Interviewer: The target is acylphosphatase from Candidatus Micrarchaeota: MVFAIHIQVFGAVQGVFFRANTQAMASKLNLVGWVTNKKDGSVEILAEGSRSSLEKLLEWCYHGPENAHVKELEFAWVEPKNNSKEFSVIR

The starting nanobody, numbered sequentially, is: EVQLVESGGGLVQTGDSLRLSCAASGSSSTFIYMAWFRQAPGKQRELVARVLSSGSTNYADFAKVRFTISRDTAKQTVYLQMSSLRPEDTAVYYCAVVDFAGQYWGQGTQVTVSS

Backbone model:
């Protein structure tokens, strides 16, 4: 069964390899979707896959990579689009 | 359904201490994020302190020295110990918790610090 989650991460989260680490984590968890930087300084993620893998990704996002400082995180479970074949960093 | 009950607020004098409590109950017992926010009149809600499932804590600069966040996992309760209170700490304090189903907010507890 495929689930999808939308995550937005706020804080000192750009310029600290957040997107690259998200892609690595998501790929390891067999998730598809994307991660991008937003103009407001946040990082936005859409991920699809198993519920257990998505929960692990969400929990990791609260920590982030070593040099990130996550102040706030918003997330919602959303309908899967089923239109991704991999997990990509999008500009 | 997660429900939050905040307590411990009140009217105190400058220099006093207060301990805020937030007891969480409901169908989800796993909380990945627990936090205290505050909102003073005419101001935006701001983070005071947070604790993650890992035990990692973070504090706003104004809270670093004077406030301590902690949790009691057995009681599903998060605490904010506030020391050396100042009039600028006057605000409604909100408990926030997150599980894998969503985010939940308490109704808030008023803290008023008189000079």
């Amino acid at each position: 069964m495929v689930f999808a989650i939308h995550i937005q991460v706020f804080g000192a989260v750009q310029g600290v390899f957040f997107r690259a680490n998200t892609q690595a984590m998501a790929s390891k968890l067999n998730l598809v979707g994307w991660v991008t930087n937003k103009k407001d300084g946040s990082v936005e993620i859409l991920a699809e896959g198993s519920r257990s893998s998505l929960e692990k990704l969400l929990e990791w996002c609260y920590h982030g990579p070593e040099n990130a400082h996550v102040k706030e995180l918003e997330f919602a479970w959303v309908e899967p689009k089923n239109n991704s074949k991999e997990f990509s960093v999008i500009r | 359904e997660v429900q939050l009950v905040e307590s411990g607020g009140g009217l105190v004098q400058t220099g006093d201490s207060l301990r805020l409590s937030c007891a969480a109950s409901g169908s989800s017992s796993t909380f990945i994020y627990m936090a205290w926010f505050r909102q003073a009149p005419g101001k935006q809600r701001e983070l005071v302190a947070r604790v993650l499932s890992s035990g990692s804590t973070n504090y706003a600069d104004f809270a670093k020295v004077r406030f301590t966040i902690s949790r009691d996992t057995a009681k599903q309760t998060v605490y904010l110990q506030m020391s050396s209170l100042r009039p600028e700490d006057t605000a409604v304090y909100y408990c926030a918790v997150v599980d894998f189903a969503g985010q939940y907010w308490g109704q808030g507890t008023q803290v008023t610090v008189s000079s």

Designer: All structures and binding effects here are computed predictions, not measurements.

Interviewer: What do N58->D in the nanobody's CDR2 and D99->N in CDR3 do?

Designer: Together they are predicted to boost binding, and this becomes the working design. N58 has no lasting partner, whereas D58 rests against target H69 and hydrogen-bonds to it. Residue 99 grazes target F75 either way. Binder Y33 and L47 also gain contacts with target K71, though neither substitution can be credited alone.

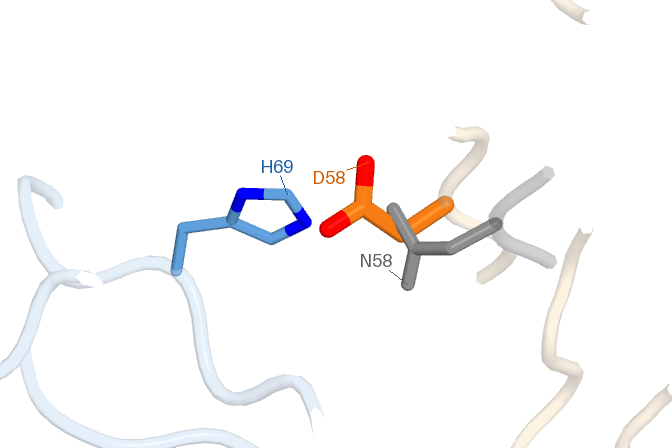
N58->D beside target H69, with the old side chain gray, the new one orange and target residues blue. The close-ups each come from a single predicted structure, whose polar contacts are dashed; the description keeps to bonds found in a majority of the models.

Interviewer: What about Y33->M in CDR1, S53->L in CDR2 and Q103->K in CDR3?

Designer: That variant ranks lower and is dropped. M33 still meets target Y62 but loses tyrosine's hydrogen bond to the target's K71 backbone, and L53 gives up serine's bond to target E59. K103 gains a salt bridge with target E72 while binder R45 loses its own.

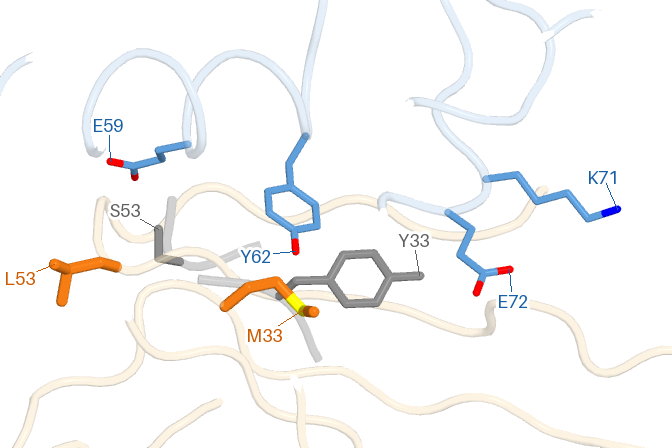
Y33->M and S53->L with target E59, Y62, K71 and E72.

Interviewer: And T30->P with I32->L, both in CDR1?

Designer: Predicted binding is essentially unchanged, so the working design stays. Residue 30 has no stable contact in either form, and leucine covers target L58, E59 and Y62 as isoleucine does. Contacts with target K71 and E72 disappear elsewhere, without evident cost.

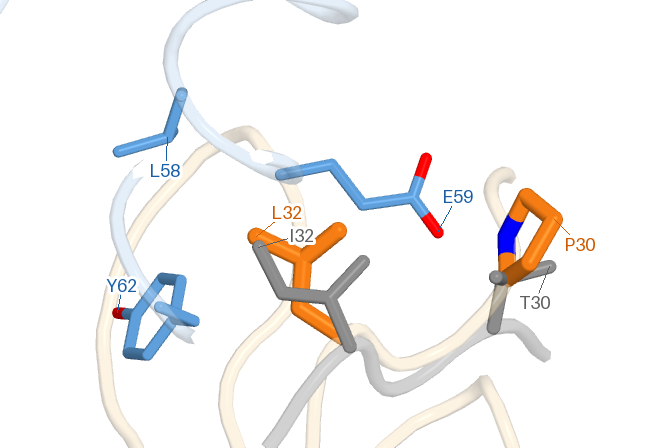
I32->L and T30->P with target L58, E59 and Y62.

Interviewer: How do F100->R and A101->V in CDR3 fare?

Designer: They are strongly disfavored by the calculation and discarded. F100 lies against target E55 and L58, while A101 skims target F75. The variant cannot be placed reliably, so I can only infer that a charged arginine may replace the ring's packing poorly.

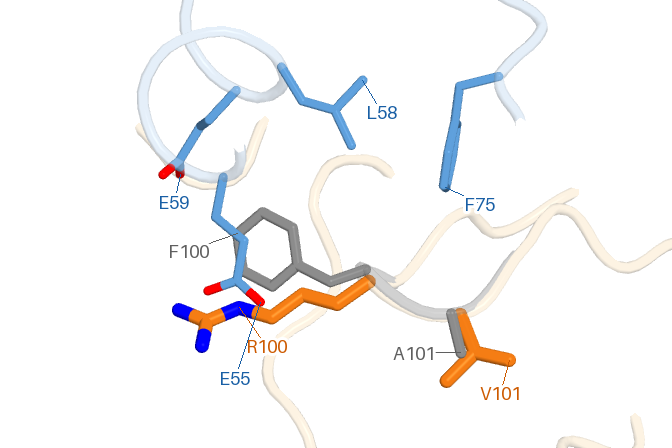
F100->R and A101->V overlaid on the earlier pose, with target E55, L58, E59 and F75.

Interviewer: What happens with L52->I in CDR2 and V98->M in CDR3?

Designer: Predicted binding is sharply reduced, and neither is kept. L52 normally sits against target Y62 and H63, and V98 against target Y62 and F75. These aromatic surfaces may demand particular shapes, but there is no trustworthy model of the new complex to confirm that.

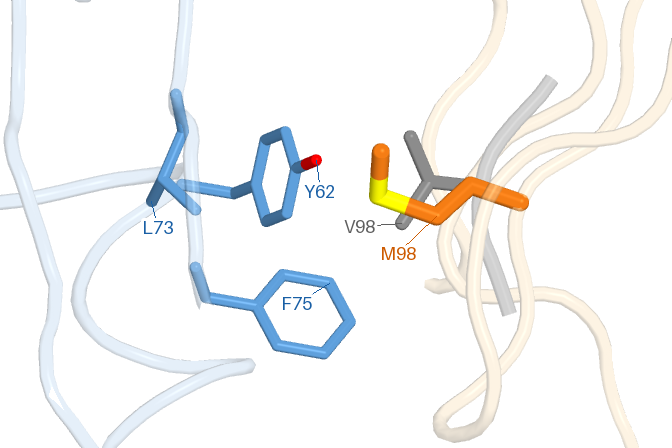
V98->M with target Y62, L73 and F75.

Interviewer: Suppose S53->L and Q103->K come with D58->W.

Designer: This ranks far higher and becomes the working design. W58 trades aspartate's contacts with target H69 for packing against target K71, whose long hydrocarbon stem can suit a ring. L53 and K103 only brush target E59 and E72, respectively. Both also appear in an earlier, lower-ranked variant, which hints at a role for tryptophan without isolating it.

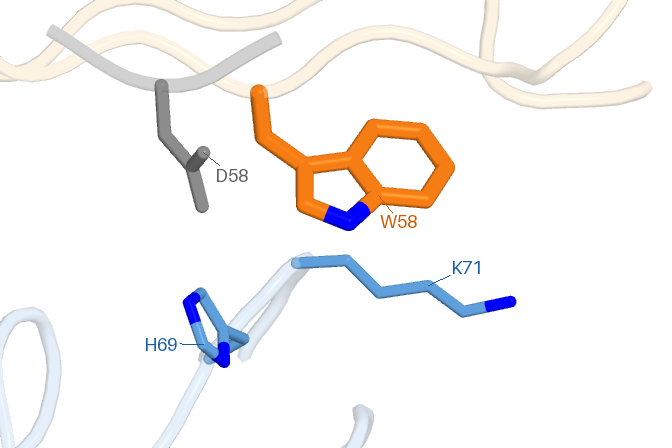
D58->W with target H69 and K71.

Interviewer: What does T30->P do alone?

Designer: It ranks about level and is not adopted. Neither threonine nor proline holds on to the target, which may explain the tolerance, although binder F100 slips off target L58.

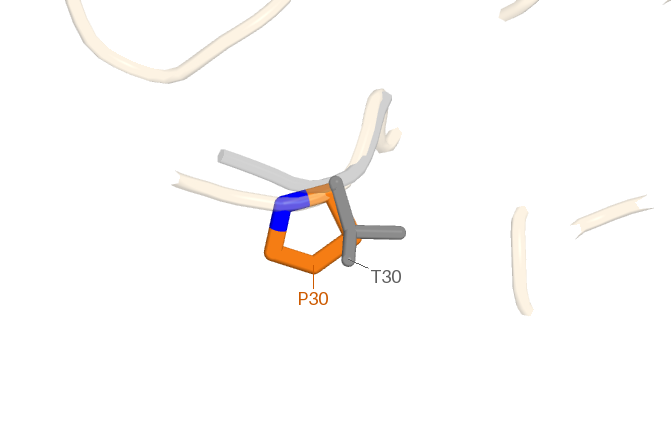
T30->P, with no target residue near enough to draw.

Interviewer: And S56->I in CDR2?

Designer: It is expected to hurt, so serine stays. S56 has no regular partner, and isoleucine only just reaches target H63. The contacts do not explain the decline.

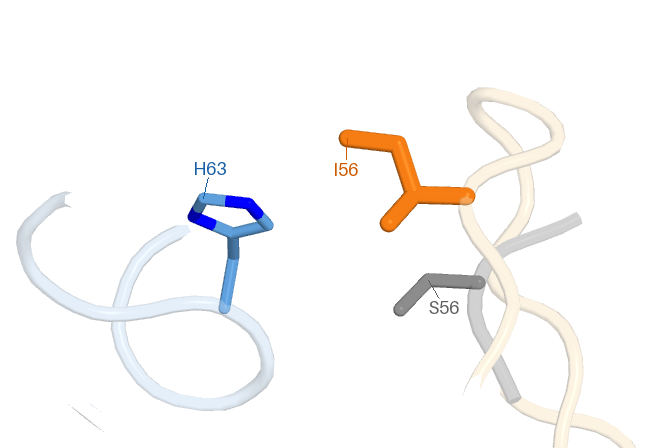
S56->I beside target H63.

Interviewer: How does W58->M compare?

Designer: Predicted binding is improved, and M58 joins the working design. Where tryptophan meets only target K71, methionine lies along H69, V70 and K71, so a flexible nonpolar chain seems to follow this strand better than a rigid ring. The binder's framework residue F37 also settles against target E72, and binder K103 forms a salt bridge with that glutamate.

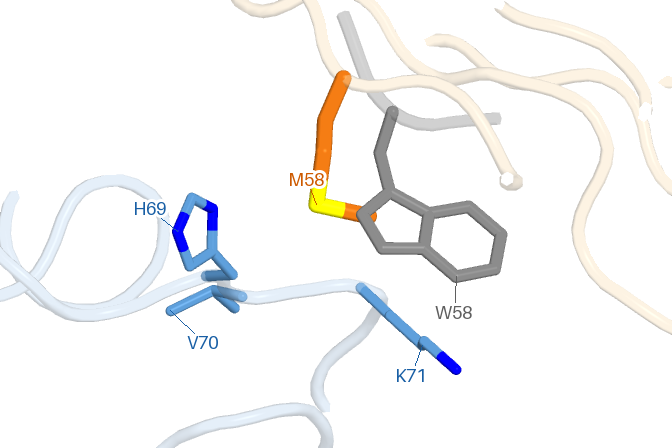
W58->M with target H69, V70 and K71.

Interviewer: What about Y33->M, M58->D and N99->D together?

Designer: They are predicted to diminish binding greatly and are set aside. M33 keeps target Y62 but loses E72 and the K71 backbone bond. D58 has none of methionine's strand packing, and residue 99 still only grazes target F75. Binder I32 also loses target E59 and Y62, and new hydrogen bonds from binder R50 and S54 apparently cannot compensate.

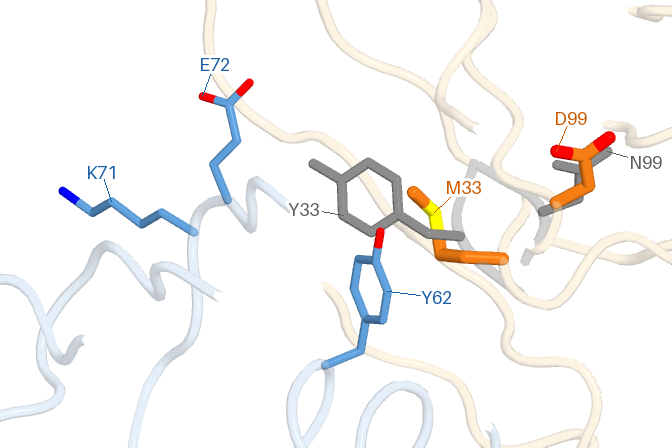
Y33->M and N99->D with target Y62, K71 and E72.

Interviewer: And Y33->M paired with R50->H in CDR2?

Designer: The pair ranks lower, leaving the working design as it is. Y33 and R50 hydrogen-bond to the target backbone at K71 and V70, respectively. M33 retains only packing with target Y62, and the shorter H50 hardly reaches the strand. Losing those bonds plausibly matters, though their shares cannot be separated.

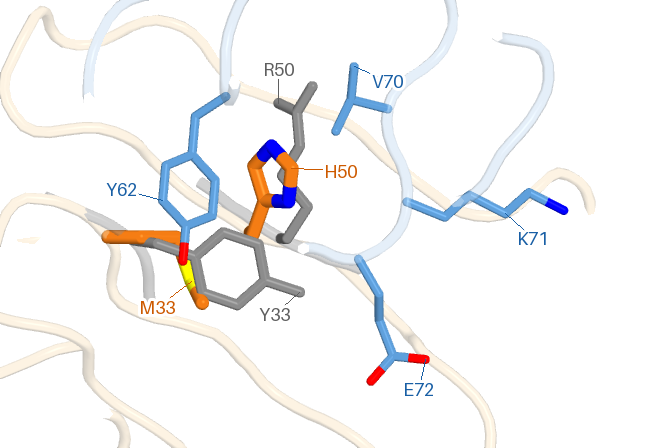
Y33->M and R50->H with target Y62, V70, K71 and E72.

Interviewer: What comes of M58->N by itself?

Designer: Predicted binding falls steeply, so methionine remains. The shorter, polar asparagine loses the packing along target H69, V70 and K71. Binder Y33 loses its backbone bond, and binder F37 and L47 lose their contacts too, suggesting that M58 helps seat this whole face.

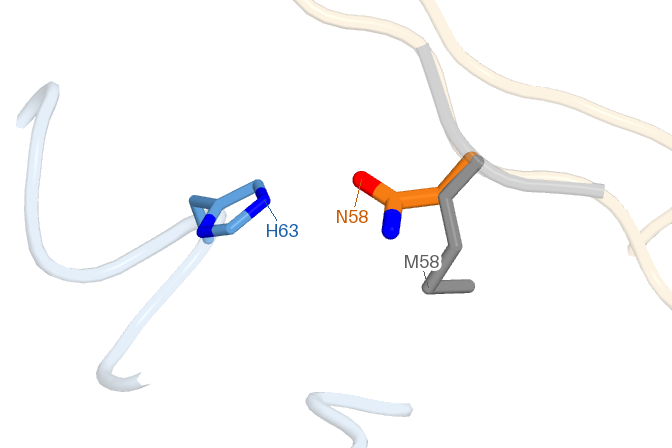
M58->N near target H63, with the old binder overlaid on the new pose.

Interviewer: How about F100->M with A101->V?

Designer: The calculation disfavors them, and neither carries forward. M100 preserves the backbone hydrogen bond to target W77 and the contact with E55, but no longer covers target L58. V101 merely brushes target F75 and W77. The missing hydrophobic contact is a possible cause, though valine may contribute.

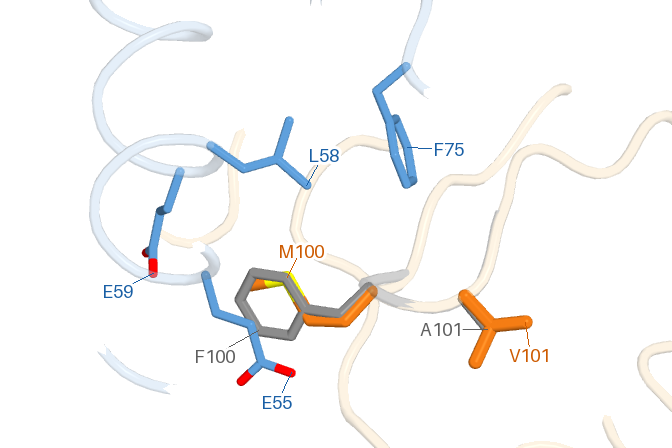
F100->M and A101->V with target E55, L58, E59 and F75.

Interviewer: What if Y33->M, M58->N and F100->S are combined?

Designer: That variant ranks far lower and is dropped. S100 keeps the bond to target W77, which needs only the binder's backbone, but loses the packing against target E55 and L58. M33 loses its bond to target K71, and N58 leaves the strand. Binder R50 gains contacts around target Y62 and V70, seemingly too little to offset this.

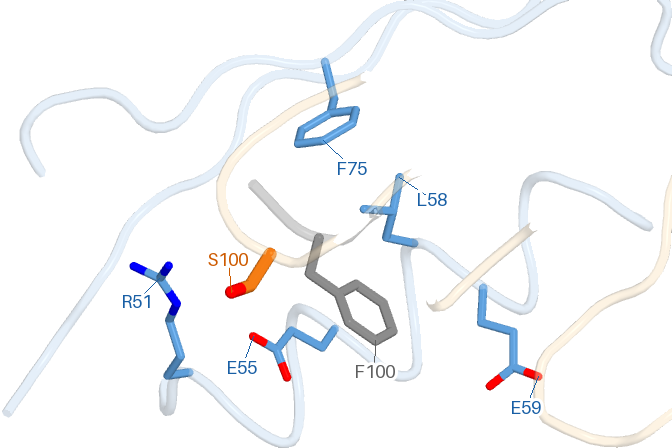
F100->S with target R51, E55, L58, E59 and F75.

Interviewer: And L53->K in CDR2?

Designer: Expected binding is about the same, and leucine stays. Lysine turns a glancing contact with target E59 into a salt bridge. The attraction may be cancelled by the cost of taking both charges partly out of water.

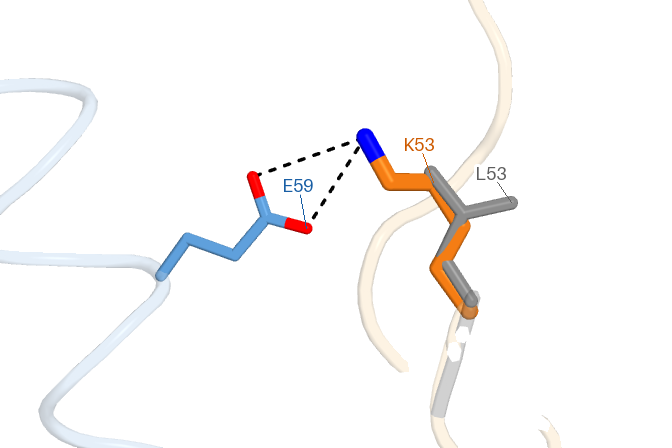
L53->K beside target E59.

Interviewer: Where do R50->T and V98->Y land?

Designer: They rank far below the working design and are not kept. Threonine is probably too short for arginine's bond to the target's V70 backbone, and tyrosine may crowd valine's place against target Y62 and F75. Both ideas are tentative, since no dependable binding arrangement emerges.

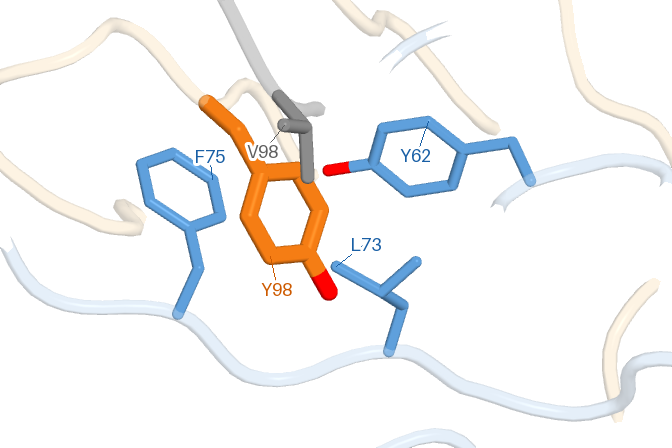
V98->Y with target Y62, L73 and F75.

Interviewer: What about L52->S in CDR2 with G102->V in CDR3?

Designer: They are expected to hurt badly, so both are left out. Serine would remove leucine's nonpolar cover of target Y62 and H63, while valine adds bulk where glycine skims target F75. The variant's position on the target is too uncertain to show which matters.

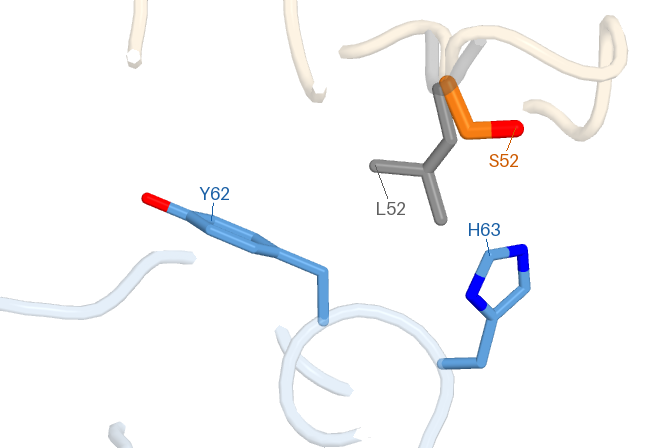
L52->S overlaid on the earlier pose, with target Y62 and H63.

Interviewer: And K103->R in CDR3?

Designer: It is predicted to diminish binding, and lysine is retained. K103 forms salt bridges with target E72 and E74, whereas arginine pairs only with E72. The charge is the same, so the shape of the charged group probably matters.

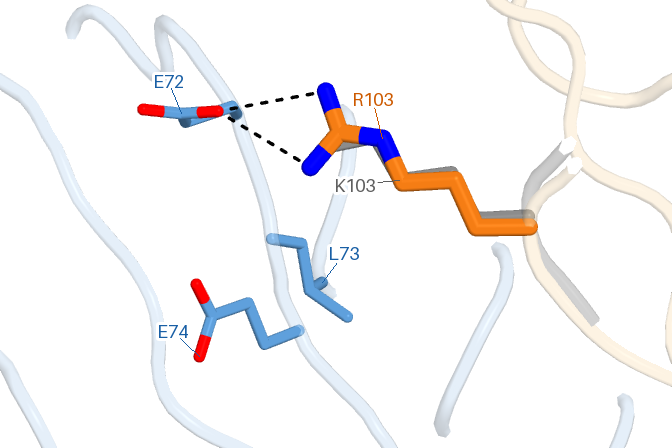
K103->R with target E72, L73 and E74.

Interviewer: Which design ranks highest overall?

Designer: The one carrying S53->L, N58->M, D99->N and Q103->K, whose predicted binding is far better than at the start: EVQLVESGGGLVQTGDSLRLSCAASGSSSTFIYMAWFRQAPGKQRELVARVLLSGSTMYADFAKVRFTISRDTAKQTVYLQMSSLRPEDTAVYYCAVVNFAGKYWGQGTQVTVSS

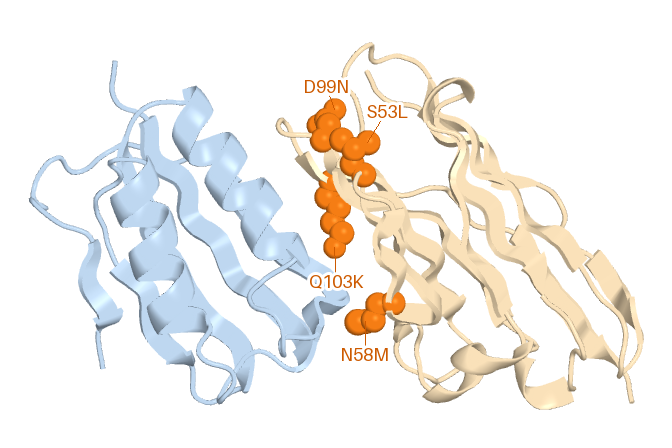
The whole final complex, with the target pale blue, the binder pale orange and side chains that differ from the start as orange spheres.

Interviewer: What does this target want from a binder?

Designer: The predictions favor closely fitted nonpolar contacts across its helix and neighboring strand. The clearest case is binder position 58, where methionine lies along target H69 to K71 and outranks both tryptophan and asparagine. Binder I32, Y33, L52 and V98 gather around target Y62, while the ring of binder F100 covers target E55 and L58.

They also favor polar groups that reach the strand: binder Y33 and R50 bonding to its backbone, and lysine at 103 pairing with target E72 and E74. Binder positions 30 and 53 tolerate some change, and leucine can stand in at 32.

They argue against asparagine at binder position 58, isoleucine at 56 and arginine at 103. Replacing binder Y33, R50, L52, V98 or F100 also looks risky, although that evidence comes only from combined substitutions.